# Changes to a nanobody against a Rhodobacterales DUF4864 protein

The starting design is a nanobody (VHH) that sits across helices and strands of its target, a DUF4864 domain-containing protein from Rhodobacterales. All structures here are modelled, and every effect on binding is predicted from them rather than measured.

Target sequence: MTRFLSFLVVIFLLALPARADDAARQVISDQLDAFQQDDFDTAFTHASPMIQGIFGSSERFGQMVRNGYPMVWRPAEVEFLGERDEGDALMQDVLIRGADGVYHELEYEMIQGPGGWKINGVRVKRTGEGLA

Starting design: QVQLQESGGGLVQAGGSLRLSCAASGRTSSIYYAGWFRQAPGKEREFVAAVDLSGDSTYYADSVKGRFTISRDNAKNTVFLQMNSLKPEDTAVYYCAGEEGPNWLFSPRGYDYWGKGTQVTVSS

Folding the sequences together gives this model.
């Protein structure tokens, strides 16, 4: 008499070493989505305490983004590139095509605090940066 | 390339004022943001203030707002930090820094050029 035990195999998709990277990338994606909705309050919550202190309000932060970083305000395409663990920060490279069709390579400084990953700043990389 | 040189540091009593200057030489037209950082003994270098190329956009760390004023004279390639109502916790080495592109990365990683620093000591 043979009993068939049906084992339900639950496939867990585990993000091995990239698990911290996935969480940081999600924070970047969430902020970009908030900018697309002009939800600067939500976008500002993803900024680090230092950035929040510098700008003082989501309104001032949103004005800086709209005026200086239109590719972050209205991204048409977003592609995550490589990342570097710098110890006190995770540096995430992101390729963004702006609404005008121009490609920009950005470098996000990500820090981890009690509330999770936060964006501590963004730099637009210039042509020839990263070439030796 | 670009050389930055701070001046104006020194010893001052609490409640006093100092004015720091940062003279830039070399390819100074490449500097978009100019700023000040400070480092107290045993602490990490921290952002103090920044100003964009036009002089119109200024940014301050929360701890110095209302007391410090950054300004820029592009004709003289000089950046100033007026520090008023100084407190003992403002004691640090102050560094001038320059960044070539627009960014909102106010950590040291966002800046390409650095001065050697000038000591500011605020006694109680």
């Amino acid at each position: 008499m043979t009993r068939f035990l049906s084992f339900l195999v639950v496939i867990f998709l585990l993000a091995l070493p990239a698990r911290a990277d996935d969480a940081a990338r999600q924070v970047i994606s969430d902020q970009l989505d908030a900018f697309q909705q002009d939800d600067f309050d939500t976008a500002f919550t993803h900024a680090s305490p230092m950035i929040q202190g510098i700008f003082g309000s989501s309104e001032r932060f949103g004005q800086m983004v709209r005026n200086g970083y239109p590719m972050v305000w209205r991204p048409a395409e977003v592609e995550f590139l490589g990342e570097r663990d710098e110890g006190d920060a995770l540096m995430q490279d992101v390729l963004i095509r702006g609404a005008d069709g121009v490609y920009h390579e950005l470098e996000y400084e990500m820090i981890q605090g009690p509330g999770g990953w936060k964006i501590n700043g963004v730099r637009v990389k210039r042509t020839g940066e990263g070439l030796a | 390339q670009v050389q930055l040189q701070e001046s104006g540091g020194g010893l001052v009593q609490a409640g006093g004022s100092l004015r720091l200057s940062c003279a830039a030489s070399g390819r100074t037209s490449s500097i978009y943001y100019a700023g000040w950082f400070r480092q107290a003994p045993g602490k990490e270098r921290e952002f103090v203030a920044a100003v964009d190329l036009s002089g119109d956009s200024t940014y301050y760390a929360d701890s110095v707002k209302g007391r410090f004023t950054i300004s820029r004279d592009n004709a003289k390639n000089t950046v100033f930090l007026q520090m008023n109502s100084l407190k003992p916790e403002d004691t640090a080495v102050y560094y001038c820094a320059g960044e070539e592109g627009p960014n909102w990365l106010f950590s040291p990683r966002g800046y390409d050029y650095w001065g050697k620093g000038t000591q500011v000591t605020v006694s109680s």

Numbering is sequential along each chain, not by an antibody scheme. CDR3 makes most of the contacts: binder W104 and F106 lie against hydrophobic target side chains, while its charged residues pair with target D88, E109, R123 and R126. Binder F47 (framework) and Y59 (CDR2) rest on the helix bearing target I54.

## R109N

Binder R109, in CDR3, forms salt bridges with target D88 and E109 and leans on M91. With asparagine here, the variant ranks lower. N109 only grazes the target, probably too short to reach this acidic patch well.

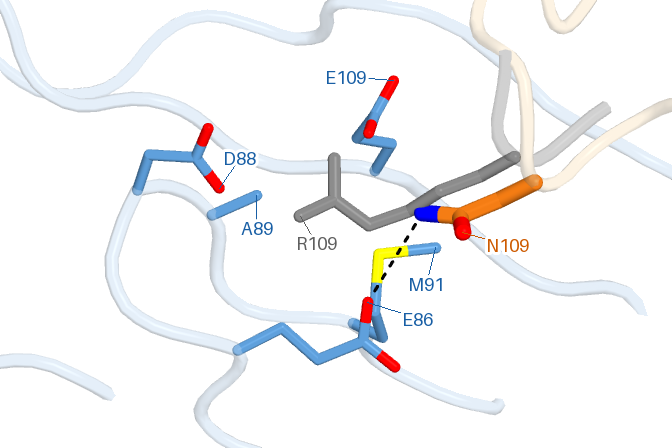
R109N near target E86, D88, M91 and E109, with the old side chain gray, the new one orange and target residues blue. These views use one predicted model apiece and draw its polar contacts as dashes; only those that persist from model to model count as bonds in the text.

## W104Y

Binder W104 nestles among target I51, F61, M64, Y69, I119, G121 and V122. The change to tyrosine is computed to be unfavorable. Y104 keeps a backbone hydrogen bond with target V122 and bonds to the backbone of E107, but leaves the helices. The smaller, more polar ring seems a poorer match for that hydrophobic pocket.

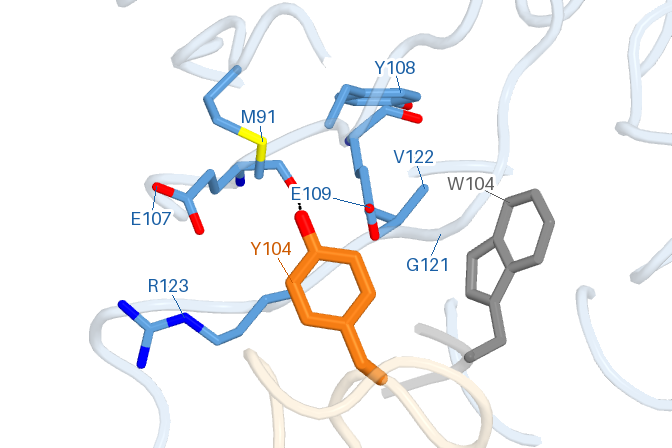
W104Y beside target E107, E109, G121, V122 and R123.

## G110R

G110 in the binder's CDR3 only brushes target R123. Arginine here ranks far lower, and the model finds no reliable placement for the nanobody. Crowding, repulsion from target R123 or lost backbone freedom could each be responsible.

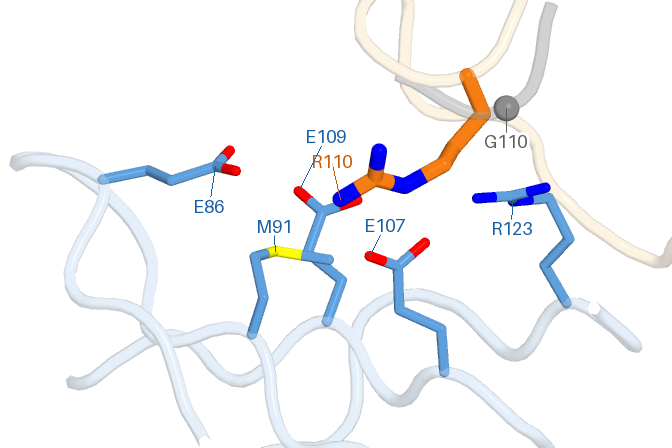
G110R with target E86, M91, E107, E109 and R123.

## G101E, R109W and D112T

In CDR3, G101 grazes target R126, R109 pairs with the acidic patch, and D112 forms salt bridges with target R123 and R126. Together the changes rank lower than the parent.

Binder E101 adds little contact, W109 turns toward target G121 through R123, and T112 hydrogen-bonds to target R126. Binder W104 also loses target F61 and I119. The missing salt bridges may matter, though no single change can be blamed.

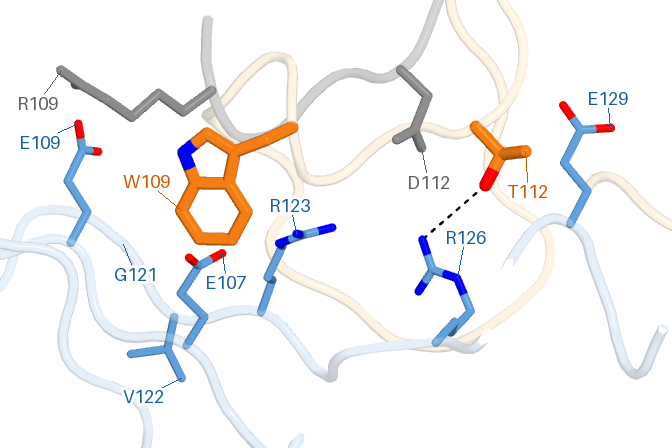
R109W and D112T near target E109, G121, V122, R123 and R126.

## R109M

Methionine replaces the binder arginine that touches target D88, E109 and M91. The result is computed to be unfavorable. M109 retains only the M91 contact, suggesting that hydrophobic packing alone does not make up for the salt bridges.

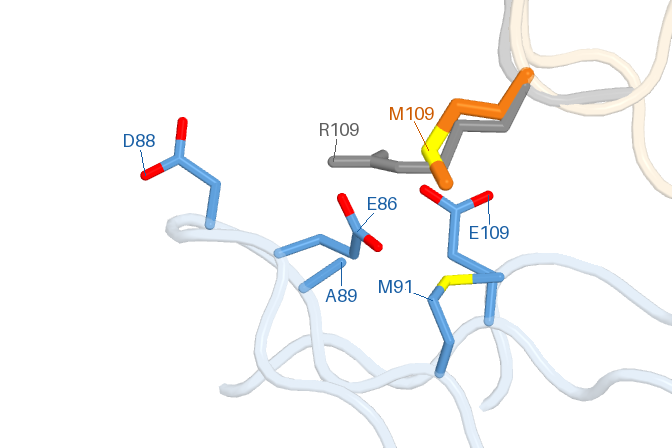
R109M beside target E86, D88, M91 and E109.

## R109Y

Tyrosine puts an aromatic ring in place of the same salt-bridging arginine. This variant ranks lower, leaving the starting design as the parent. Y109 lies against target M91 and E109, but its hydroxyl apparently offers no substitute for charge pairing.

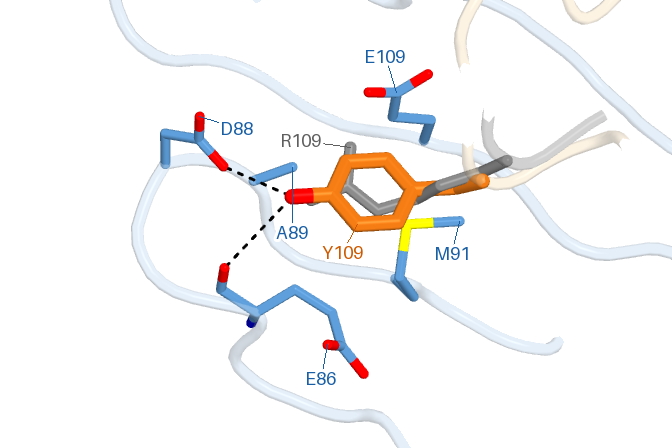
R109Y with target D88, M91 and E109.

## I31L, N103S and R109H

Binder I31, in CDR1, has no steady target contact. N103, in CDR3, touches target R123 and hydrogen-bonds through its backbone to target Y69, while R109 faces the acidic patch. The combination ranks higher and becomes the parent.

L31 stays off the target, and S103 keeps the asparagine's contacts. H109 rests on target E86 and M91 and hydrogen-bonds to D88. Nearby, binder P102 trades its bond to target Y69 for packing and backbone pairing with target V124. A compact polar ring and a closer fit along the target strand may both help, but the three changes cannot be separated.

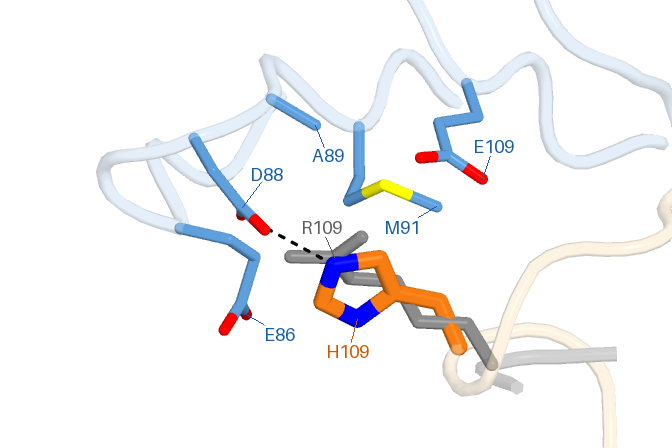
R109H among target E86, D88, M91 and E109.

## Y111F

Binder Y111, in CDR3, makes no lasting contact with the target. Removing its hydroxyl is computed to be favorable, and this variant becomes the parent.

F111 itself barely reaches target R123. Elsewhere, binder F47 gains target M50, binder E99 forms a salt bridge with target R123, and binder W104 gains target V72 while losing I119. The benefit is probably indirect, through how CDR3 settles.

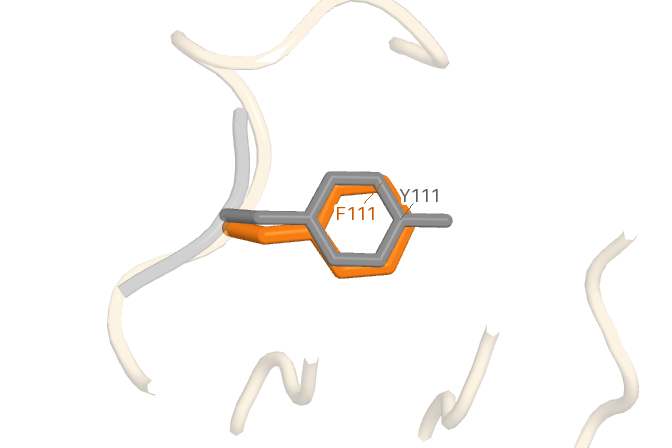
Y111F, with no target residue close enough to be drawn.

## S57T, G101Y and L105A

Binder S57, in CDR2, has no steady contact, G101 skims target V124, and L105 covers target E109 and G121 through R123. The variant ranks about level with the parent, which is retained.

T57 remains uninvolved, Y101 lies along target R123 through K125, and A105 keeps only target G121 and R123. Neither the added ring nor the shortened side chain has an evident net effect in this combination.

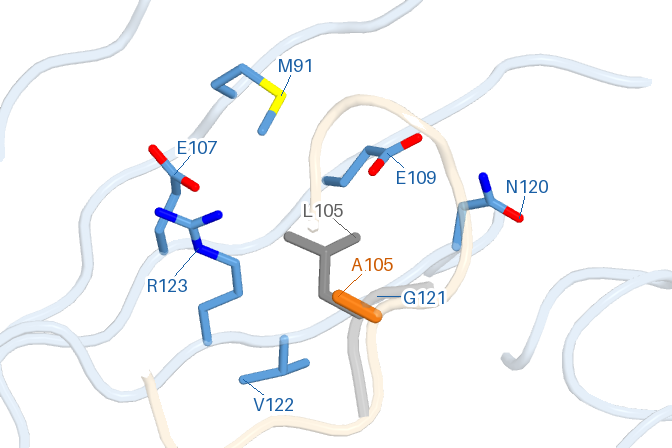
L105A near target E109, G121, V122 and R123.

## G101Y

Here tyrosine alone replaces the binder glycine that skims target V124. The change is computed to be neutral and is not carried forward. Y101 meets target R123 and K125, but binder W104 loses target G121 and binder F106 loses target I51. Gains at the edge may be offset in the core.

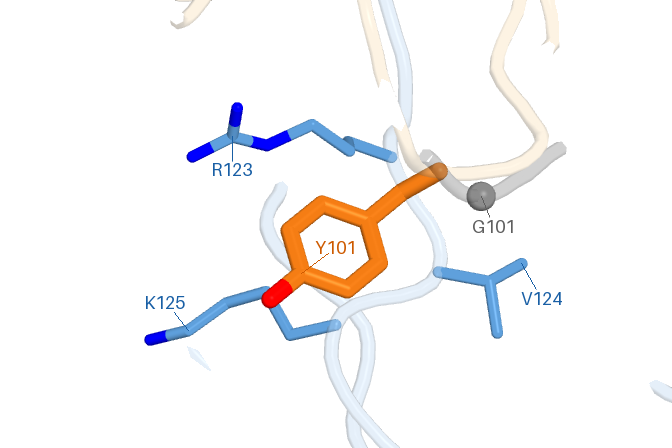
G101Y alongside target R123, V124 and K125.

## S103M, S107P and D112T

In the parent's CDR3, S103 hydrogen-bonds with target Y69 and V122, S107 bonds to target E109, and D112 pairs with target R123. Changing all three ranks far lower, with no dependable binding pose. Lost polar contacts or a loop constrained by proline are plausible causes.

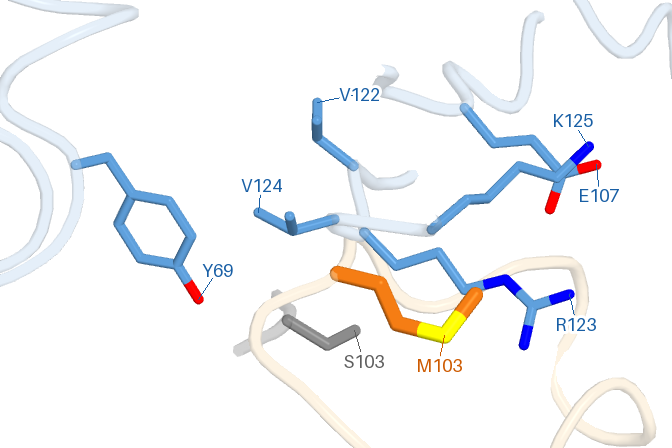
S103M laid onto the parent's pose, near target Y69, V122, R123 and V124.

## G101F, L105Q and S107H

Binder G101 sits by target V124, L105 covers the strand around target G121, and S107 bonds to target E109. This set is computed to be strongly unfavorable, and the nanobody's position becomes uncertain. A polar glutamine and two added rings may disturb the loop's fit, although no reliable contacts show how.

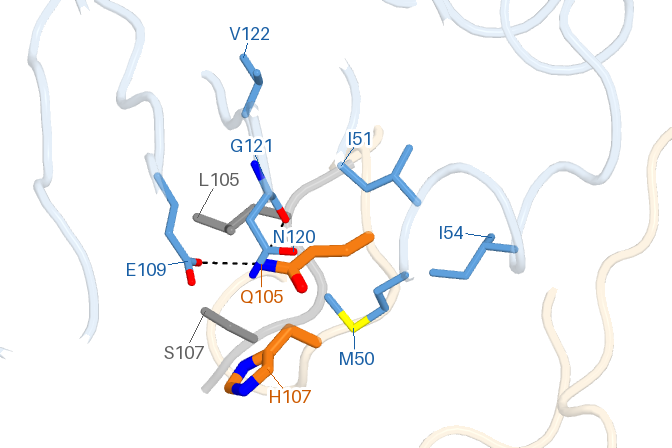
L105Q and S107H with target M50, I51, E109 and G121.

## H109F

In the parent, binder H109 rests on target E86 and M91, no longer with a steady bond to D88. Phenylalanine ranks far lower. F109 touches the same two residues, so local contacts do not explain the drop.

A nonpolar ring may be costly beside carboxylates. The pose may also shift: binder F47 loses target M50, binder K65 its hydrogen bond to target I54, and binder E99 its salt bridge to target R123.

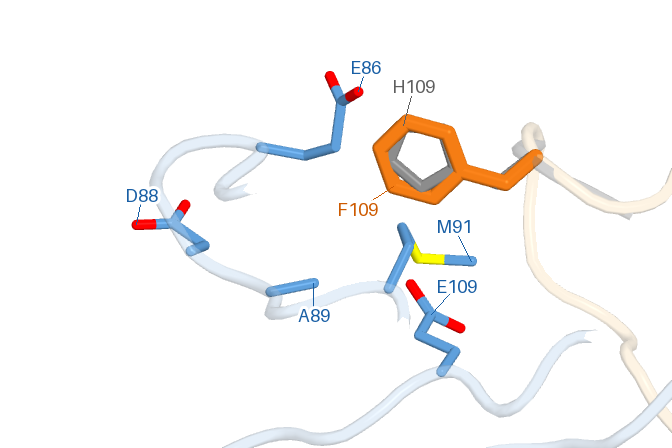
H109F beside target E86, D88, M91 and E109.

## P102W, S103Y and H109Y

Binder P102 pairs with the backbone of target V124, S103 bonds to target Y69 and V122, and H109 contacts target E86 and M91. The three changes together are computed to be highly unfavorable. No trustworthy pose emerges, perhaps because the bulkier rings keep CDR3 from lying against the strand.

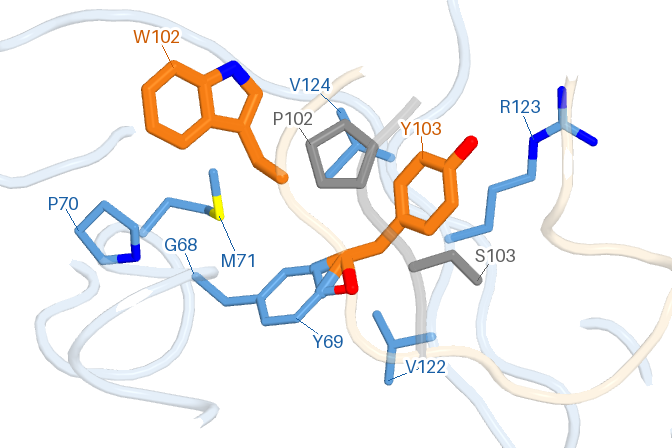
S103Y and P102W near target Y69, P70, V122 and V124.

## S103E, F106A and G110D

Binder S103 and G110 both sit near target R123, while F106 lies against target I51, I54 and F55. The variant ranks much lower and cannot be placed with confidence. It removes a hydrophobic anchor and adds negative charge near a partly acidic surface, either of which could contribute.

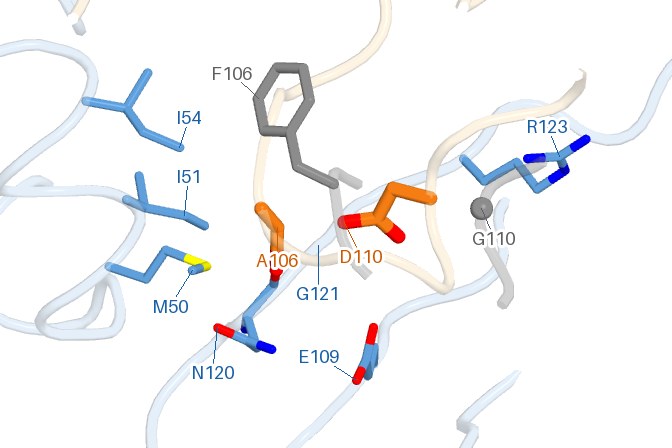
F106A and G110D with target I51, I54, E109 and R123.

## Y59F, L105I and F106Y

Binder Y59 and F106 share target I54 and F55, with F106 also reaching I51, and binder L105 lies on the strands. These conservative changes rank lower than the parent.

All three positions keep their partners, and Y106 adds target M50, but binder W104 loses target F55 and V72 while regaining I119. The contacts give no clear cause; a hydroxyl on the hydrophobic helix face is one possibility.

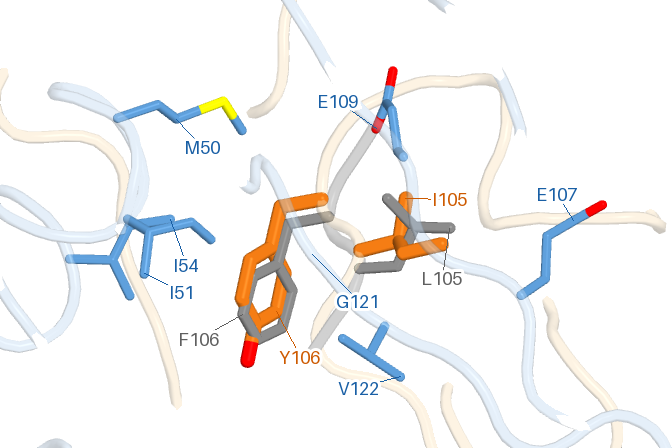
L105I and F106Y among target M50, I51, I54, E109 and G121.

## F111E

Binder F111 has only glancing contact with target R123. Glutamate is computed to be unfavorable, so the parent stands. E111 finds no steady partner, and the binder loses its F47 contact with target M50 and its E99 salt bridge with target R123. Both arrived with Y111F, which supports an indirect, loop-shaping role for this position.

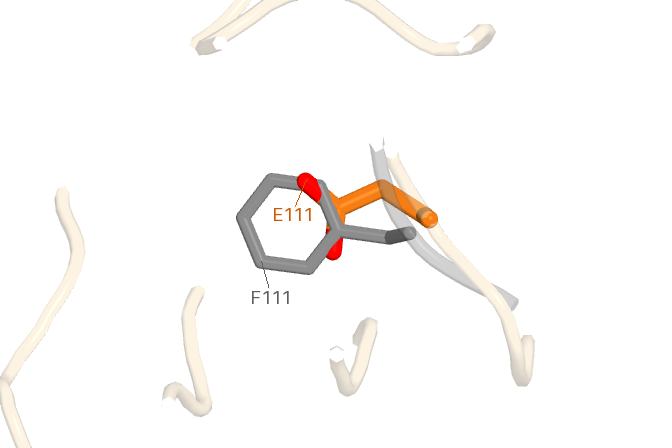
F111E, with no target residue near enough to show.

## The final design: I31L, N103S, R109H and Y111F

The best design comes from the Y111F variant and carries these four changes. It ranks far higher than the start, with a confidently predicted interface.

Final design: QVQLQESGGGLVQAGGSLRLSCAASGRTSSLYYAGWFRQAPGKEREFVAAVDLSGDSTYYADSVKGRFTISRDNAKNTVFLQMNSLKPEDTAVYYCAGEEGPSWLFSPHGFDYWGKGTQVTVSS

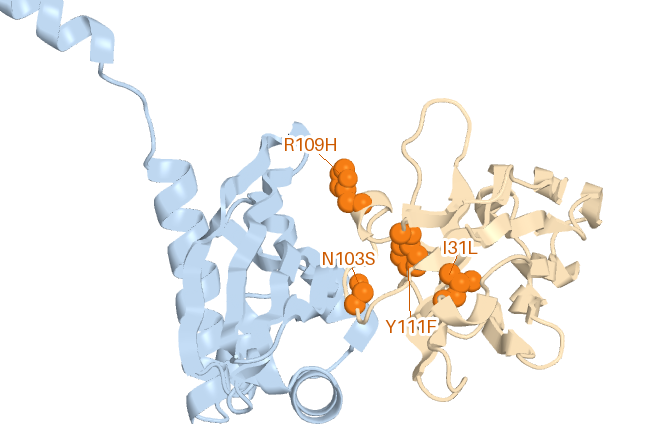
The final complex, with the target pale blue, the binder pale orange and the side chains changed by I31L, N103S, R109H and Y111F as orange spheres.

## What this target wants from a binder

The predictions favor a hydrophobic CDR3 core. Binder W104 fills the pocket around target F61, M64 and Y69, while binder F106, Y59 and F47 cover the helix around target I54. Tyrosine is a poorer fit at 104; F106 is changed only alongside other residues.

Along the target strand from G121 to V124, the favored binder has compact P102 and S103, which make hydrogen bonds to the strand's backbone, with L105 packed alongside. Binder S107 bonds to target E109, and binder E99 and D112 complement target R123.

Binder position 109 appears to need both reach to target M91 and polarity suited to the surrounding acids. Histidine serves in the best design, and arginine outranks asparagine, methionine and tyrosine. At binder position 111, phenylalanine is favored over tyrosine or glutamate despite scant direct contact.

The predictions argue against phenylalanine at binder position 109, arginine at 110, and combinations that crowd the small residues at 102, 103 and 107. Extra contact from tyrosine at 101 brings no predicted gain in binding.